# Shaping a minibinder against a DUF995 protein

The starting design is a 68-residue minibinder that rests helices 1 and 3 against the strands and loops of its target, a DUF995 domain-containing protein from Burkholderiaceae.

Starting design: SSKRPLTESEAVEAIIALAGELFDQGKSLEEAEAAMARFREENPDLSPAVLGVMQQILESYGREVARR

Target: MIGVLLLAGAALAQTSPANKPIESTHRAGPNGLEGWIESYPFEDGQSYPTTLVIAQGRYVIRRIKGDPFVWRWMFWENGKQVAYQTGSLHFNLWCVLVDIPSGRELAHHDCYRELADDAPAWVKSLQDAR

Backbone model:
């Protein structure tokens, strides 16, 4: 299992950044959901996408840490689930599907290499997400 | 005029690129750890944030090696 998110996010989350996290544009989802990326700001002015934040009705309901980064992401199954890519891009990239109400990982798929024709629909759709 | 220190983002990018090269060469986790130790010796002022990313990368590297 790529339990990477639970283990891997701790290092950056445990450091005290010089500046507060930088938010991407918030994307609206079904049922009052929205999501965005928080990026860790380095002191040199660059930032890295470390956390996927899911909110509903003004409340943050999920914070998903990258291992070490979060790239593409999308809502899935009418907002019951969120899919996202995580990894270094240099030796790994994993697609992960999470149940939003429970926070449980439902599935993962290797997305570093070219996808097989029979890859799950959510994996194929994620490759075209922002 | 000596070589300037890496910025935090330059260091993170170098660490990830190094890990990618080592993985492509089939290097073990132990060899990757040794390479990162040398990187730290060559760059003695890495911030705690950069060192944290290095540790995340090494943990991920080990998991990927185990899958090979």
């Amino acid at each position: 299992m790529i339990g990477v998110l639970l283990l891997a996010g701790a290092a950056l989350a445990q450091t005290s950044p010089a500046n507060k996290p930088i938010e991407s544009t918030h994307r609206a989802g079904p049922n009052g959901l929205e999501g965005w990326i928080e990026s860790y700001p380095f002191e040199d002015g660059q930032s890295y996408p470390t956390t996927l934040v899911i909110a509903q009705g003004r409340y943050v309901i999920r914070r998903i840490k990258g291992d070490p980064f979060v790239w593409r992401w999308m809502f899935w199954e009418n907002g019951k689930q969120v899919a996202y890519q995580t990894g270094s891009l240099h030796f790994n990239l994993w697609c992960v599907l999470v149940d939003i109400p429970s926070g449980r990982e439902l599935a993962h798929h290797d997305c570093y290499r070219e996808l097989a024709d029979d890859a799950p629909a959510w994996v194929k759709s994620l490759q075209d997400a922002r | 005029s000596s070589k300037r220190p890496l910025t935090e983002s330059e260091a993170v990018e170098a660490i990830i690129a190094l890990a990618g090269e080592l993985f492509d060469q089939g290097k073990s986790l132990e060899e990757a750890e040794a390479a990162m130790a040398r990187f730290r010796e060559e760059n003695p002022d890495l911030s705690p944030a950069v060192l944290g990313v290095m540790q995340q990368i090494l943990e991920s590297y080990g998991r990927e090696v185990a899958r090979r």

Binder T7, E8 and S9 hydrogen-bond to the target's acidic E43–D44 loop, and helix 1 continues across target F42, Y48, F69, H90 and F91. Helix 3 stretches from target Y40 to F91, N92 and W94, with binder R63 forming a salt bridge to target D67.

All structures and shifts in binding described here are predictions, not measurements. Each round alters the best design so far, called the parent.

## F23A

What follows from shrinking this helix 1 phenylalanine to alanine?

Prediction: The design ranks worse. Alanine still meets target F91 but probably covers less of its ring. Binder I57 also leaves target P68, and binder E64 loses its hydrogen bond to target N92.

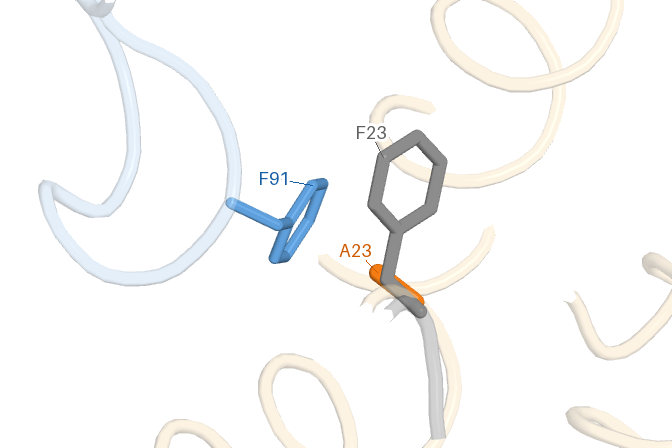
F23A beside target F91, with the old side chain gray, the new one orange and the target blue. Dashes in these pictures mark polar contacts in a single prediction; the text follows the consensus of the predictions, so the two can differ.

## E8D and S60D

How does aspartate fare in both helices?

Prediction: Far worse than the parent. Binder E8 normally contacts target F42, E43 and D44, while S60 hydrogen-bonds to target N92. The variant cannot be placed reliably. Repulsion from nearby target acids is plausible, but neither change is tested alone.

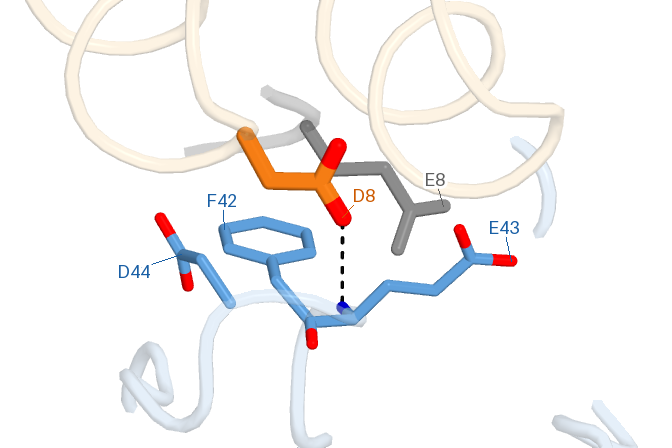
E8D with target F42, E43 and D44.

## E13F and F23Q

What if helix 1 gains one ring and gives up another?

Prediction: The pair ranks far worse. F13 forfeits glutamate's hydrogen bond to target Y48 and finds no lasting partner. Q23 stays against target F91 and hydrogen-bonds to its backbone, but binder Y61 loses contact with that residue. Either change could be responsible.

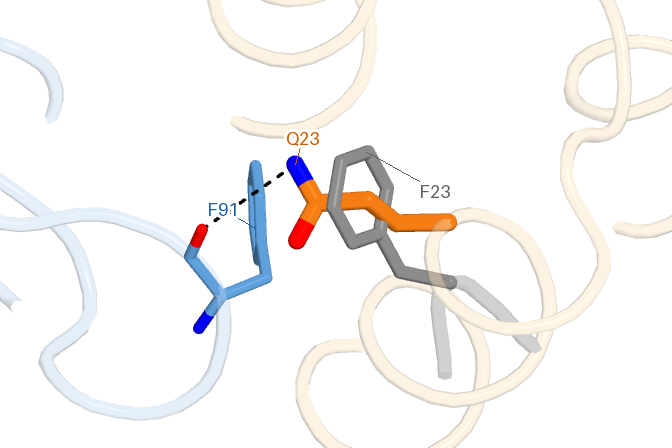
F23Q beside target F91.

## Y61K

Can lysine replace this helix 3 tyrosine?

Prediction: It ranks far worse. The parent's tyrosine lies against target F91, whereas the variant has no dependable placement. A flexible, charged side chain is probably a poor partner for that ring.

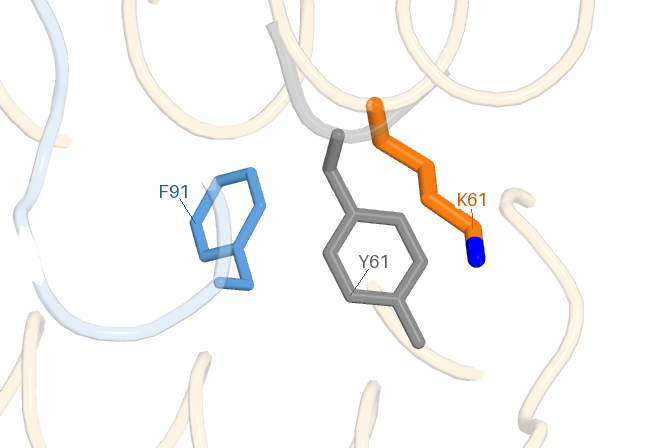
Y61K near target F91, with the variant laid onto the parent's pose.

## P48M

What does methionine do in place of this helix 3 proline?

Prediction: The design ranks better and becomes the parent. Proline has no consistent target contact, and methionine only grazes target T15, so contacts explain little. Methionine may suit the local helix better.

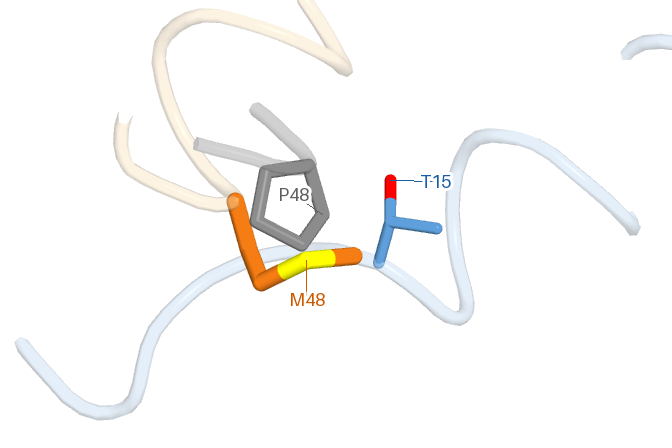
P48M with target T15.

## E64N

How does a shorter, neutral side chain do late in helix 3?

Prediction: It ranks worse. Glutamate rests against target F91, N92 and W94 and hydrogen-bonds to N92 and W94. Asparagine loses the N92 bond and the W94 packing, perhaps for lack of reach. Binder S60 also slips off target F91.

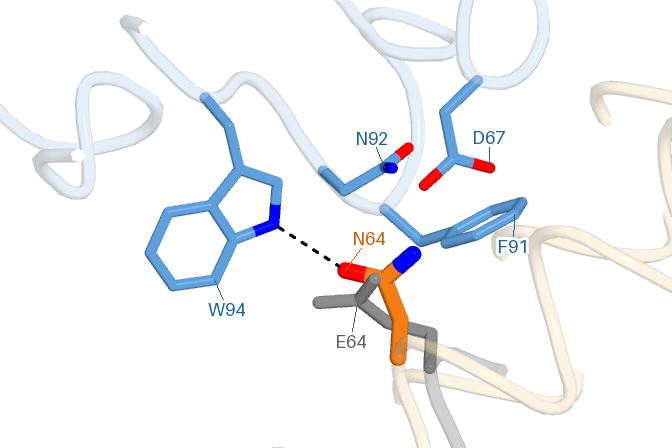
E64N among target D67, F91, N92 and W94.

## Y61Q

Can uncharged glutamine stand in for the tyrosine?

Prediction: The ranking is worse. Glutamine still touches target F91, so contact alone seems insufficient. Together with the lysine result, this suggests that tyrosine's broad aromatic face matters.

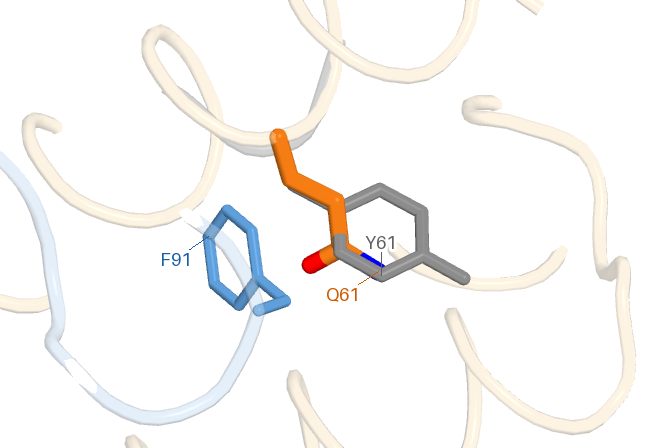
Y61Q next to target F91.

## A17I

What comes of enlarging this helix 1 alanine?

Prediction: Isoleucine ranks better and is carried forward. Both side chains merely brush target H90, but binder V53 now meets target F69. The benefit may be indirect, through a shift in how the helices sit.

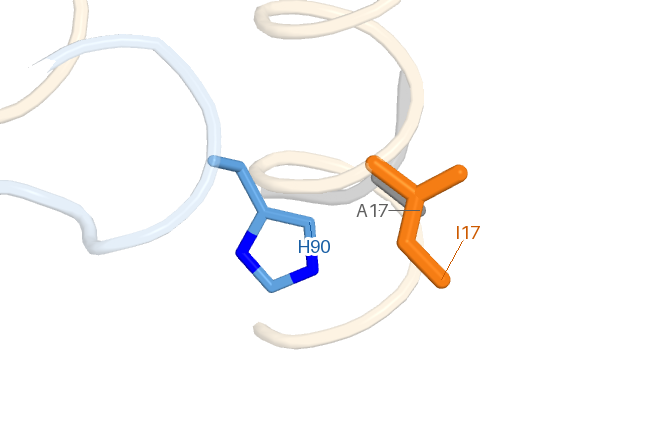
A17I near target H90.

## V12A and I16L

What happens when neighbouring hydrophobic residues on helix 1 are reshaped?

Prediction: The pair ranks better, and both changes enter the parent. A12 retains valine's contacts with target F42 and Y48. L16 keeps target F69 and H90 and adds Y48 and S88, while binder S60 gains target P68. Leucine branches farther from the backbone and may fit this largely aromatic patch more closely.

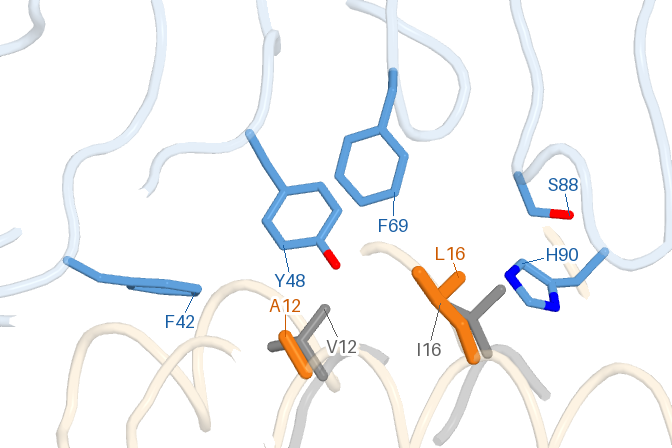
I16L and V12A with target F42, Y48, F69, S88 and H90.

## E8I

How does a hydrophobic residue fare at the start of helix 1?

Prediction: It ranks worse. Isoleucine lies against target F42 and E43 and removes a negative charge from beside the acidic loop, but position 8's hydrogen bonds disappear. Binder T7 also releases target D44, and binder L16 leaves target S88. These losses apparently outweigh a regained bond between binder E13 and target Y48.

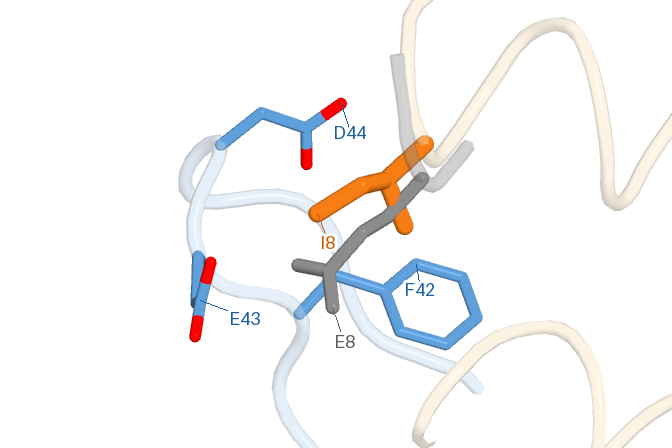
E8I with target F42, E43 and D44.

## S9Q and V53M

What does a longer side chain on each helix bring?

Prediction: The rank is about the same, so the parent stays. Q9 keeps the backbone hydrogen bond to target D44 but loses serine's side-chain bond, and binder T7 lets go of D44 too. M53 adds target Y48 to F42 and F69. Gains and losses may cancel.

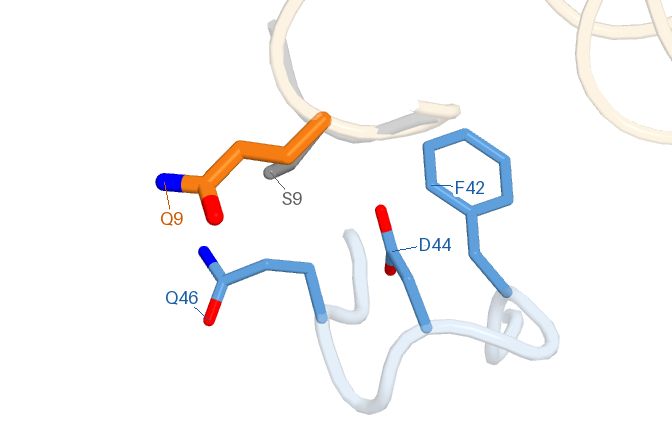
S9Q beside target F42, D44 and Q46.

## A49I

Does extra bulk early in helix 3 matter?

Prediction: The variant ranks roughly level and is not kept. Isoleucine stays on target F42 and trades target Y40 for N19, while binder S9 picks up F42. This looks like an even exchange.

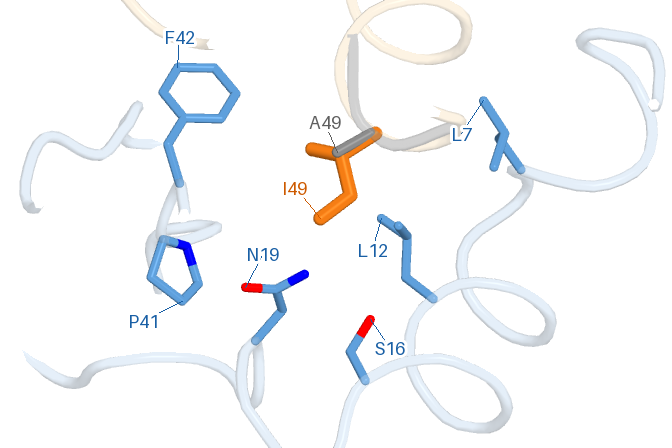
A49I near target N19, P41 and F42, with the parent laid onto the new pose.

## E10Q

What follows from neutralizing this helix 1 glutamate?

Prediction: The ranking is essentially unchanged, and the parent remains. Either residue only skims target D44, so the charge here probably matters little.

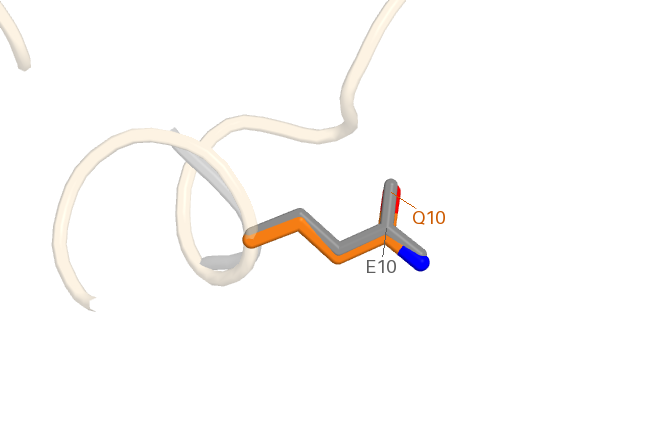
E10Q, with no target residue close enough to draw.

## L16Q and G20M

How does helix 1 take a polar residue alongside added bulk?

Prediction: The design ranks far worse. Q16 hydrogen-bonds to target Y48 and keeps H90 but loses F69 and S88. M20 presses on target H90, which glycine hardly reaches, and binder I57 and S60 come off target F91. Lost hydrophobic packing, crowding or both could explain this.

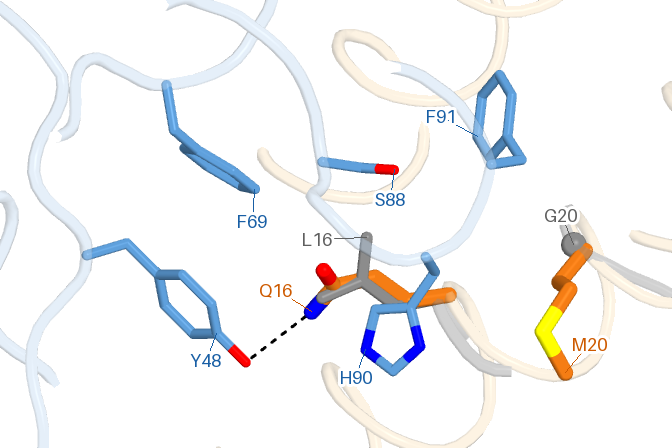
L16Q and G20M with target Y48, F69, S88, H90 and F91.

## A12V

What if valine returns to position 12?

Prediction: It ranks about the same, so alanine stays. Both touch target F42 and Y48, though with valine present, binder L16 loses Y48. Since undoing V12A makes little difference, the earlier paired gain probably comes from I16L.

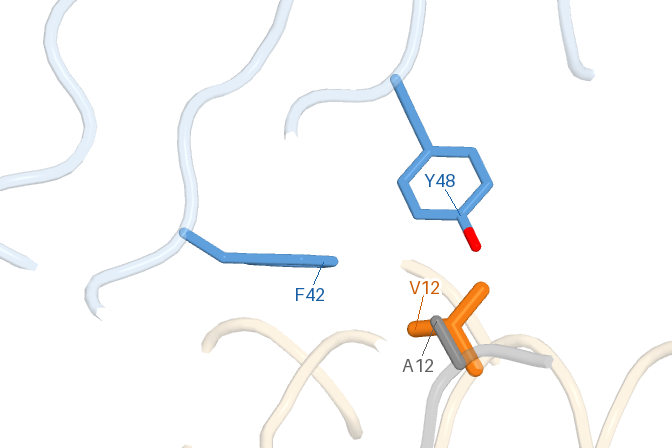
A12V beside target F42 and Y48.

## A49V and Y61H

How do valine and histidine fare together on helix 3?

Prediction: They rank worse. V49 keeps target F42 but loses Y40, binder S9 gains F42, and H61 still meets target F91. Earlier rounds at these positions cast suspicion on histidine's smaller, more polar ring, although this pair does not isolate it.

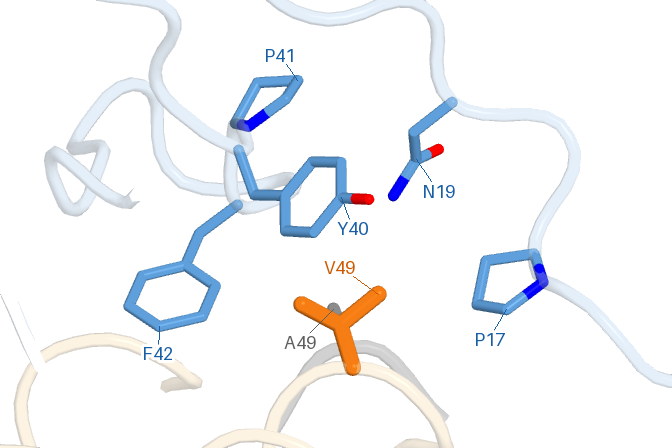
A49V with target P17, N19, Y40, P41 and F42.

## The resulting design

The best design carries V12A, I16L, A17I and P48M. It ranks far better than the start, and its interface is predicted with confidence.

Final design: SSKRPLTESEAAEAILILAGELFDQGKSLEEAEAAMARFREENPDLSMAVLGVMQQILESYGREVARR

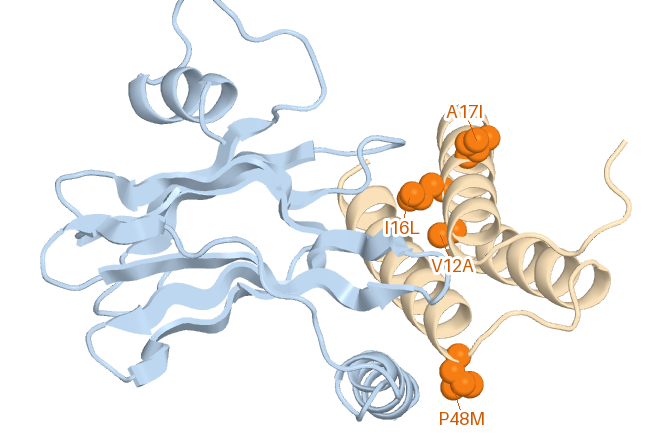
The final complex, with the target pale blue, the binder pale orange and side chains that differ from the start as orange spheres.

## What this target wants

The predictions favor hydrophobic cover around target F91, supplied by binder A19, F23, I57 and Y61, with large aromatic rings at 23 and 61. Along target F42, Y48, F69 and H90, they favor leucine at binder position 16, supported by nonpolar residues at 12, 49, 50 and 53. Positions 12 and 49 tolerate some variation in size. Binder I17 and M48 are also preferred, despite little direct contact.

At the polar edges, the models favor keeping binder T7, E8 and S9 on the target's acidic loop, S60 and R63 by target D67, and a full-length glutamate at 64 to reach target N92 and W94. They argue against alanine at binder position 23, lysine or glutamine at 61, and glutamine at 16 combined with methionine at 20. They also discourage removing an apparent charge repulsion at position 8 at the cost of the surrounding hydrogen bonds.